# Shaping a minibinder against acylphosphatase

The target is acylphosphatase from Fructilactobacillus fructivorans, an enzyme that hydrolyses acyl phosphates. Its site spans a helix, a strand near the end of the chain and neighbouring loops.

Target sequence: MLNNQSVKITVSGLVQGVGFRYSTKEIAEHYSISGSVKNMANGNVLIIASGSKQNLDKFINEIKTSPNSFAQIQNVKVQPVKLNQHPRSFKMKI

Starting binder, 92 residues: SEEEEEEEEYLASLIDMVQFLELMLKRLEALKDKEKKKALFKKKAKVLKNMGKHAKKIKKNVDKMSDEVREKLKEVLELMEKLKEAKKEVEQ

Structure prediction before any mutation:
Amino acid sequence: MLNNQSVKITVSGLVQGVGFRYSTKEIAEHYSISGSVKNMANGNVLIIASGSKQNLDKFINEIKTSPNSFAQIQNVKVQPVKLNQHPRSFKMKI
Amino acid sequence: SEEEEEEEEYLASLIDMVQFLELMLKRLEALKDKEKKKALFKKKAKVLKNMGKHAKKIKKNVDKMSDEVREKLKEVLELMEKLKEAKKEVEQ
Repeated sequence: MLNNQSVKITVSGLVQGVGFRYSTKEIAEHYSISGSVKNMANGNVLIIASGSKQNLDKFINEIKTSPNSFAQIQNVKVQPVKLNQHPRSFKMKI
Repeated sequence: SEEEEEEEEYLASLIDMVQFLELMLKRLEALKDKEKKKALFKKKAKVLKNMGKHAKKIKKNVDKMSDEVREKLKEVLELMEKLKEAKKEVEQ
């Protein structure tokens, strides 16, 4: 019945300047996650992610381990969010 | 507009491709062991293949893009050629 959830994920560490947004998009597409990823001015990366609970859990776990990234992740904060519009794809933003 | 959003996504993608490819090349240079270099190529093979497909897709639309996107794509393609040469040397 409730098939999709949305989360706001804040990633800290050495996560900008290392291709992390691209790696995030590849993982999102693998798990059928829609949303976006952008660099924040404070050096963090912000991810908006929507998908099934099962796929979101897998996405978040893979983001935390980032096995194919050069990023050095220190913290991953996940917060539930409500979106005004449901994203149809996963987009990289500057 | 949708055109501006597409341009932004192309640019963001290309910027991150440059970052990844530069780090890949630096990592290969730091590794002295040929077998460790082969392992790195194997570990990154899927993402490199997907970047190649993505860069080709962007290239097909490049005439409609800004000079900034075109210059960044040139950078990506040059780095990909350097990486191809490094892979050949490892496989000798």

All structures and binding effects here are computed predictions, plausible but unmeasured. Each round mutates the baseline, the best design so far, and is judged against it. Mutated residues belong to the binder, and the residues they touch belong to the target.

## The flanks and the central helix

Problem 1. Ala12 rests on the target's Met92, Lys43 grazes Pro67 and Asn68, and Lys44 lies against Phe70. What do Ala12→Ile, Lys43→Glu and Lys44→Met do?

Solution. The set is predicted to be very damaging and is dropped. Ile12 reaches Lys93 and Ile94, Glu43 hydrogen-bonds to Ser69, and Met44 stays on Phe70. However, the binder's Glu8 and Leu11 lose contacts with the target's tail, which the bulkier Ile12 may displace.

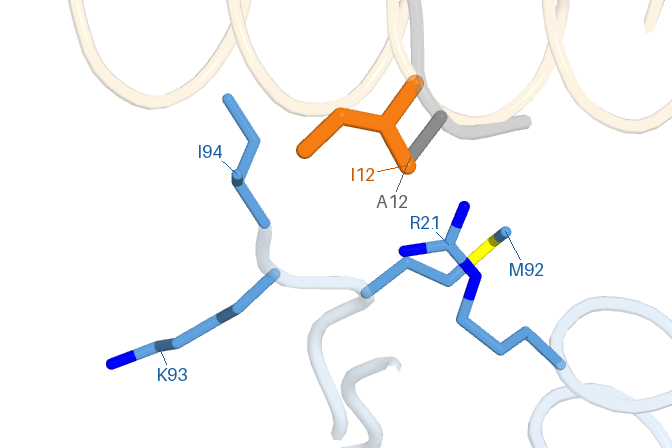
Ala12→Ile near Met92, Lys93 and Ile94, with the old side chain gray, the new one orange and target residues blue. In every panel, a dashed line is a polar contact in that particular model; the text counts only contacts that most of the models share.

Problem 2. Lys46 brushes the target's His30, while His54 packs against and hydrogen-bonds to Tyr22. How do Lys46→His and His54→Asp fare?

Solution. Predicted to be helpful, both enter the baseline. His46 has no steady partner, Asp54 keeps both interactions, and the binder's backbone at Asn50 and Met51 gains hydrogen bonds to Tyr22. The smaller aspartate may let the tyrosine settle closer.

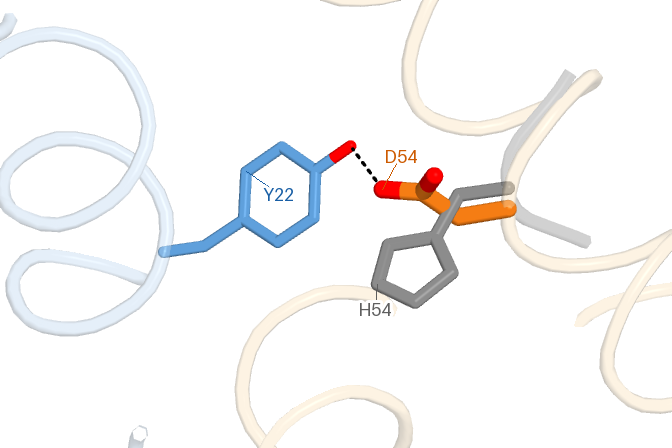
His54→Asp beside the target's Tyr22.

Problem 3. Asp16 touches the target's Gly19, forms a salt bridge with Arg21 and hydrogen-bonds to the backbone of Arg21 and Tyr22. Val47 touches Tyr22. What follows from Asp16→Ser and Val47→Leu?

Solution. The pair is predicted to be very harmful, so the baseline stands. Leu47 still meets Tyr22, but Ser16 loses both links to Arg21. A short, neutral serine probably cannot replace a carboxylate that pairs with arginine while accepting backbone hydrogen bonds.

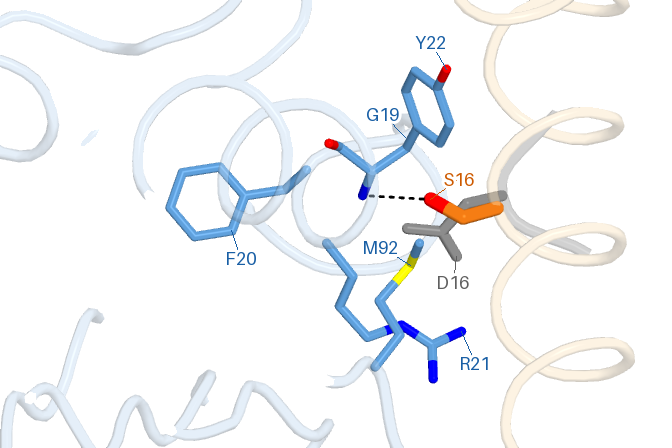
Asp16→Ser beside the target's Gly19, Arg21 and Tyr22.

Problem 4. Lys44 now hydrogen-bonds to the target's Ser69 and touches Phe70, while Asp54 bonds to Tyr22. What about Lys44→Phe and Asp54→Val?

Solution. They are predicted to be tolerated, without gain, and are not kept. Both new side chains pack against the same partners but give up the hydrogen bonds. Nonpolar contact may compensate, as may new bonds from the binder's Lys43 and His46.

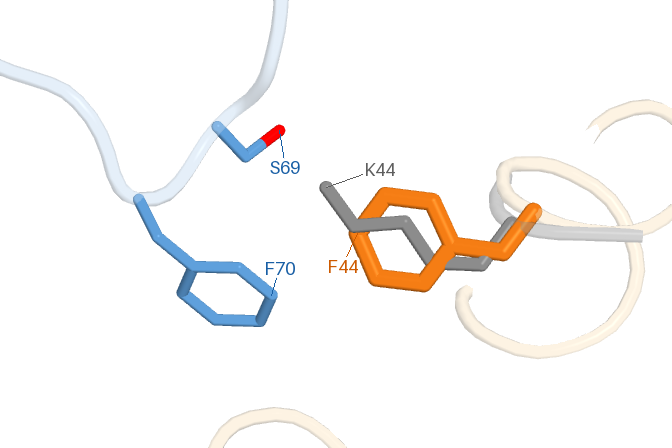
Lys44→Phe beside the target's Ser69 and Phe70.

## The loops and the terminal strand

Problem 5. Ser13 touches the target's Met92, Gln19 lies along Gly17 and Val18 and bonds to the backbone of Val18 and Gly19, and Leu23 contacts Val18 and Phe70. What do Ser13→Ile, Gln19→Gly and Leu23→Ala bring?

Solution. This trio is predicted to be advantageous and becomes the baseline. Ile13 spans Tyr22 and Met92, the binder's Gly19 hardly reaches the loop, and Ala23 retains only Phe70. Added packing or reduced crowding could outweigh the lost bonds, but no mutation can be credited alone.

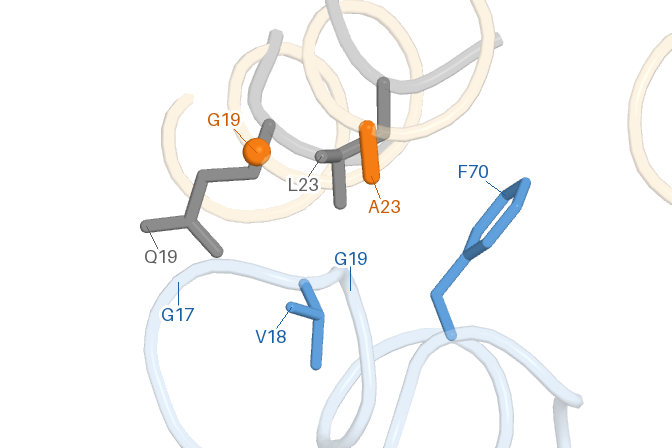
Gln19→Gly and Leu23→Ala near the target's Gly17, Val18, Gly19 and Phe70.

Problem 6. Glu8 bonds to the backbone of the target's Ile94. Glu9 pairs with Lys25 and Lys91 and bonds to the Met92 backbone, while Ala23 touches Phe70. How do Glu8→Pro, Glu9→Lys and Ala23→Ile fare?

Solution. Together they are predicted to be highly damaging, and all are discarded. Ile23 adds Val18, but Pro8 and Lys9 only skim the target. Proline may distort the helix, and lysine is probably repelled by the target's lysines.

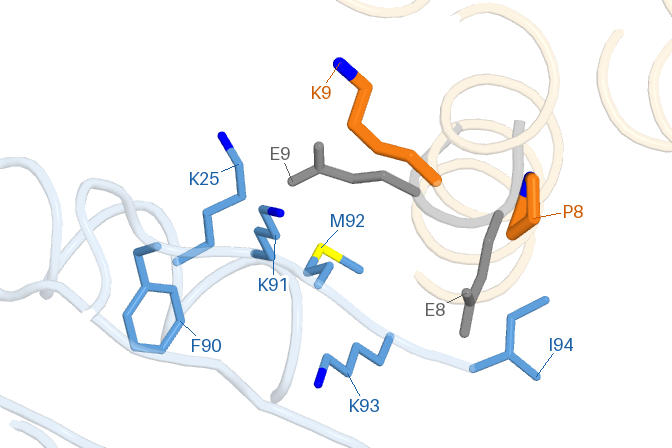
Glu9→Lys and Glu8→Pro near the target's Lys25, Lys91, Met92 and Ile94.

Problem 7. Leu21 has no steady target contact, and Lys44 meets Ser69 and Phe70. What results from Leu21→Phe and Lys44→Asn?

Solution. The change is predicted to be helpful, and the baseline takes both mutations. Phe21 also lacks a steady partner. Asn44 keeps the Ser69 hydrogen bond, while the binder's Leu40 takes over its contact with Phe70. A shorter side chain may make that bond at less cost in flexibility, though Phe21 could contribute through the binder's fold.

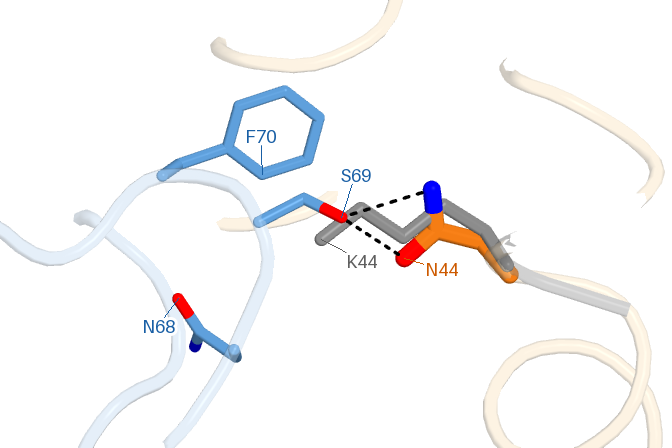
Lys44→Asn near the target's Asn68, Ser69 and Phe70.

Problem 8. Glu9 forms a salt bridge with the target's Lys25, the binder's Phe20 touches Gly19, Asn68 and Phe70, and Asp54 bonds to Tyr22. What do Glu9→His, Phe20→Ile and Asp54→Leu do?

Solution. They are predicted to be harmful and are left behind. His9 loses the salt bridge, Ile20 retains only Gly19, and Leu54 scarcely meets Tyr22. The binder's backbone bonds to Tyr22 also vanish, so several losses may add up.

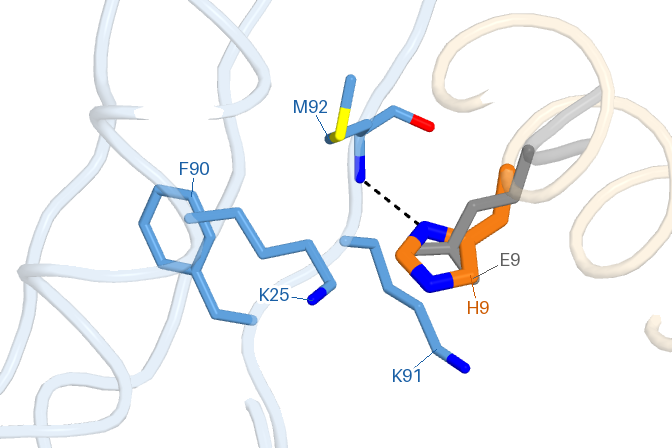
Glu9→His near the target's Lys25, Lys91 and Met92.

## Around the target's Arg21, Tyr22 and Met92

Problem 9. Ala12 touches the target's Met92 and Lys93, Ile13 spans Tyr22 and Met92, and Asp16 pairs with Arg21. What comes of Ala12→Gly, Ile13→Val and Asp16→Asn?

Solution. The combination is predicted to be severely damaging and is dropped. Gly12 makes little contact and Val13 loses Met92. Asn16 preserves the backbone hydrogen bonds but not the salt bridge. Lost charge, thinner packing and a helix loosened by glycine could all contribute.

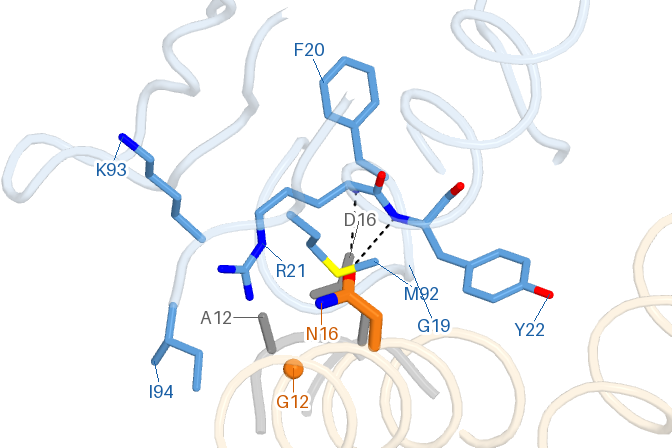
Asp16→Asn and Ala12→Gly near the target's Arg21, Tyr22, Met92 and Lys93.

Problem 10. Glu9 engages the target's Lys25, Lys91 and Met92, and Ile13 touches Tyr22 and Met92. How do Glu9→Asp and Ile13→Ser compare?

Solution. The pair is predicted to be harmless but no improvement, leaving the baseline unchanged. Asp9 preserves the salt bridge and the Met92 backbone bond, while Ser13 touches only Met92. Bulk at position 13 appears dispensable.

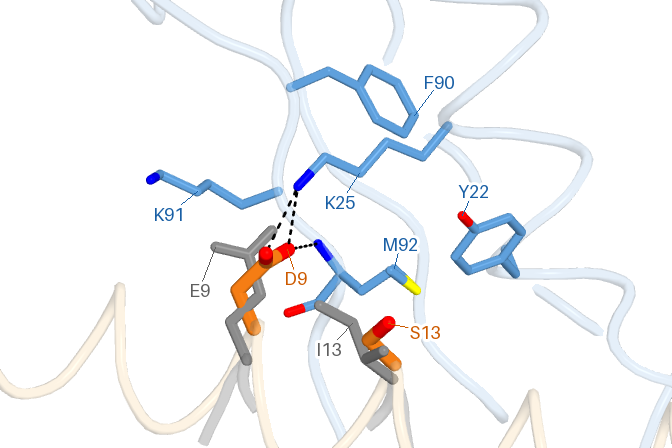
Glu9→Asp and Ile13→Ser near the target's Tyr22, Lys25 and Met92.

Problem 11. Glu9 pairs with the target's Lys25, and Met24 rests on Phe70. What happens with Glu9→Gln and Met24→Phe?

Solution. Predicted binding hardly shifts, so these tolerated mutations are not adopted. Gln9 loses the salt bridge but still bonds to the Met92 backbone, and Phe24 stays on Phe70. Negative charge at position 9 seems optional, unless Phe24 offsets its loss.

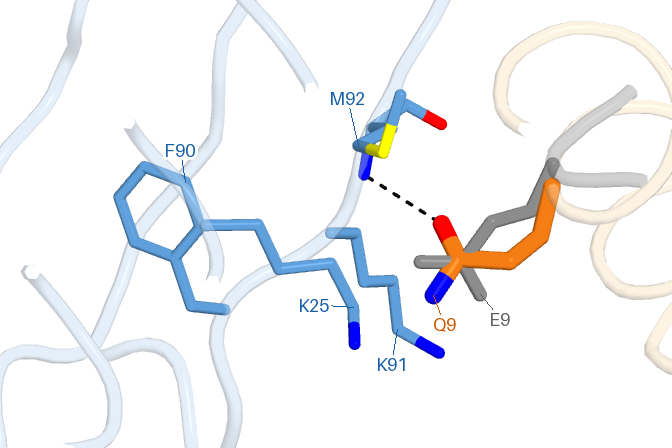
Glu9→Gln near the target's Lys25, Lys91 and Met92.

Problem 12. Asp16 pairs with the target's Arg21, and Asp54 bonds to Tyr22. What is the effect of Asp16→Asn and Asp54→Gly?

Solution. The effect is predicted to be very harmful, and the baseline holds. Asn16 loses its salt bridge and backbone bond to Arg21, and Gly54 only grazes Tyr22. Both helices probably lose some hold on the target's helix.

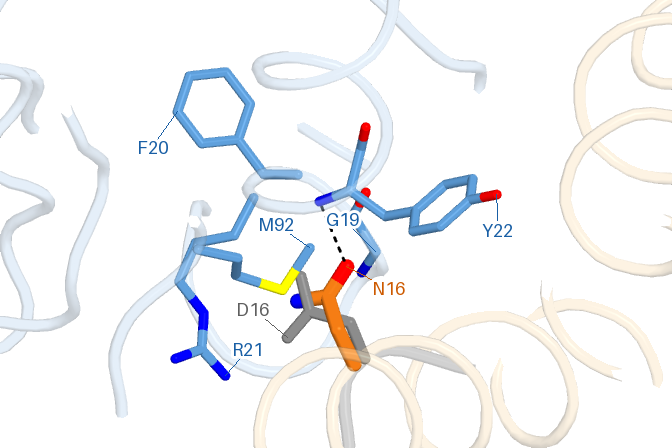
Asp16→Asn near the target's Gly19, Arg21 and Tyr22.

Problem 13. Glu8 holds the target's Lys93 and Ile94, Asp16 pairs with Arg21, and Arg27 touches Phe70. What do Glu8→Asp, Asp16→Arg and Arg27→Lys yield?

Solution. This set is predicted to be highly damaging and is discarded. The modelled complex is too uncertain for its contacts to be read. A bulky, positive Arg16 facing the target's Arg21 is a plausible cause.

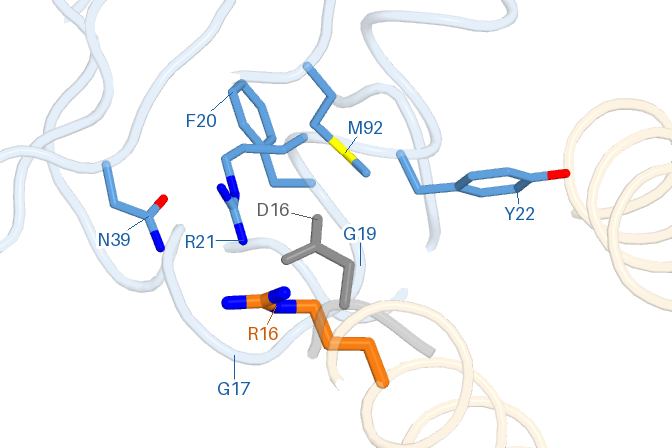
Asp16→Arg near the target's Gly19, Arg21 and Tyr22.

Problem 14. Ile13 and Val47 both touch the target's Tyr22, and Ile13 also meets Met92. How do Ile13→Ala and Val47→Leu fare?

Solution. Predicted to be harmless, they leave the baseline in place. Ala13 keeps Met92 and Leu47 keeps Tyr22. Since leucine is accommodated here, Asp16→Ser is the likelier source of the damage in round 3.

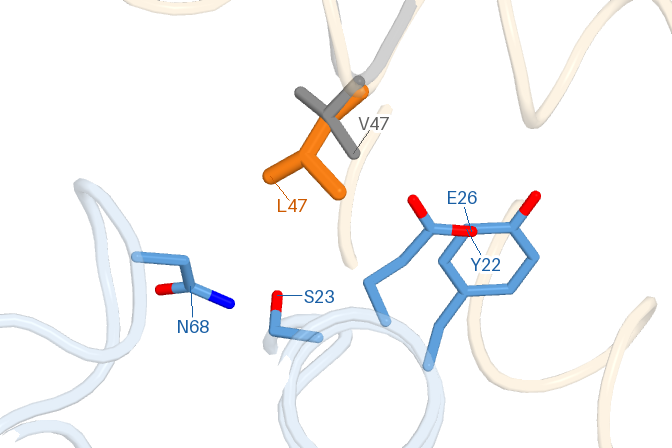
Val47→Leu near the target's Tyr22 and Glu26.

Problem 15. Met24 touches the target's Phe70, while Asn50 bonds to Glu26 and, through its own backbone, to Tyr22. What about Met24→Gln and Asn50→Leu?

Solution. Both together are predicted to be tolerated, with no advantage, and are not kept. Gln24 still meets Phe70. Leu50 trades the Glu26 hydrogen bond for packing and retains the backbone bond, suggesting that this side chain need not be polar.

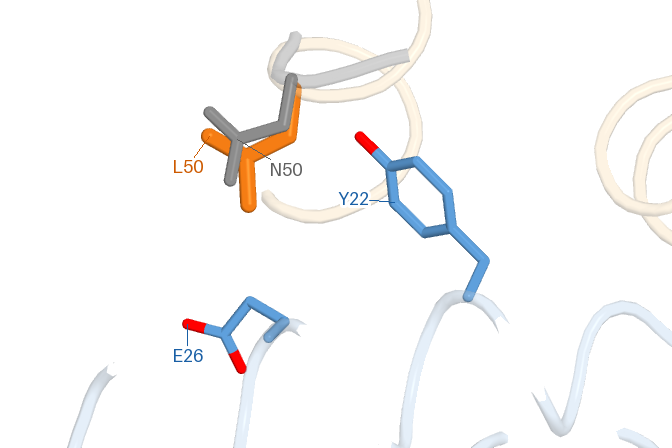
Asn50→Leu beside the target's Tyr22 and Glu26.

Problem 16. Asp16 pairs with the target's Arg21, and Asp54 bonds to Tyr22. What follows from Asp16→Asn and Asp54→Ala?

Solution. The pair is predicted to be very damaging and is dropped. Asn16 keeps both backbone bonds without the salt bridge, Ala54 hardly reaches Tyr22, and the binder's Glu8 releases the target's tail. Because valine at 54 is tolerated in round 4, the lost charge at 16 is the stronger suspect.

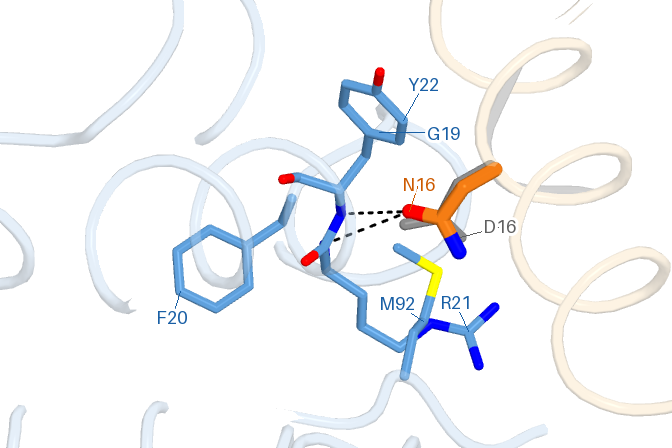
Asp16→Asn beside the target's Arg21, Tyr22 and Met92.

## The whole interface

The best design is the baseline from round 7, with a confidently modelled interface and far better predicted binding than the start. It carries Ser13→Ile, Gln19→Gly, Leu21→Phe, Leu23→Ala, Lys44→Asn, Lys46→His and His54→Asp.

Final sequence: SEEEEEEEEYLAILIDMVGFFEAMLKRLEALKDKEKKKALFKKNAHVLKNMGKDAKKIKKNVDKMSDEVREKLKEVLELMEKLKEAKKEVEQ

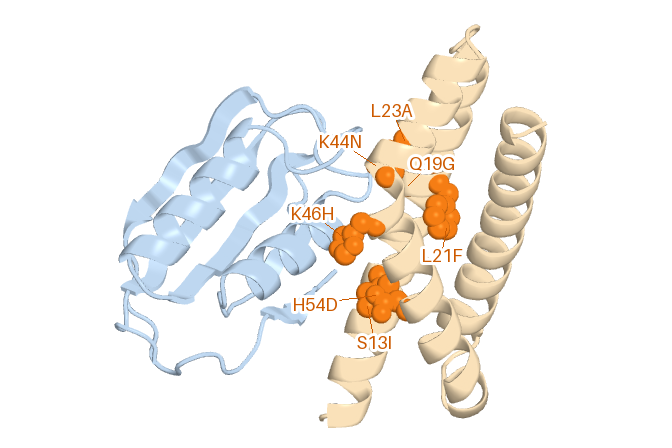
The final complex, with the target pale blue, the binder pale orange and side chains that differ from the start as orange spheres.

Above all, the predictions favor aspartate at binder position 16, pairing with the target's Arg21 and bonding to the backbone of Arg21 and Tyr22. Every design replacing it fares far worse, although none changes it alone.

Along the target's terminal strand and tail, they favor the binder's Glu8, a small Ala12 and an acid or glutamine at 9. Around the target's Tyr22, they favor Asp54, nonpolar packing from position 47 and backbone hydrogen bonds from 50 and 51. At the target's Ser69 and Phe70, the preferred binder offers a short polar Asn44 and packing from Phe20, Ala23 and Leu40.

Binder positions 13, 24 and 50 accept varied side chains. On the evidence of combined mutations, the predictions disfavor positive charge at 9 or 16, proline at 8, and glycine or isoleucine at 12.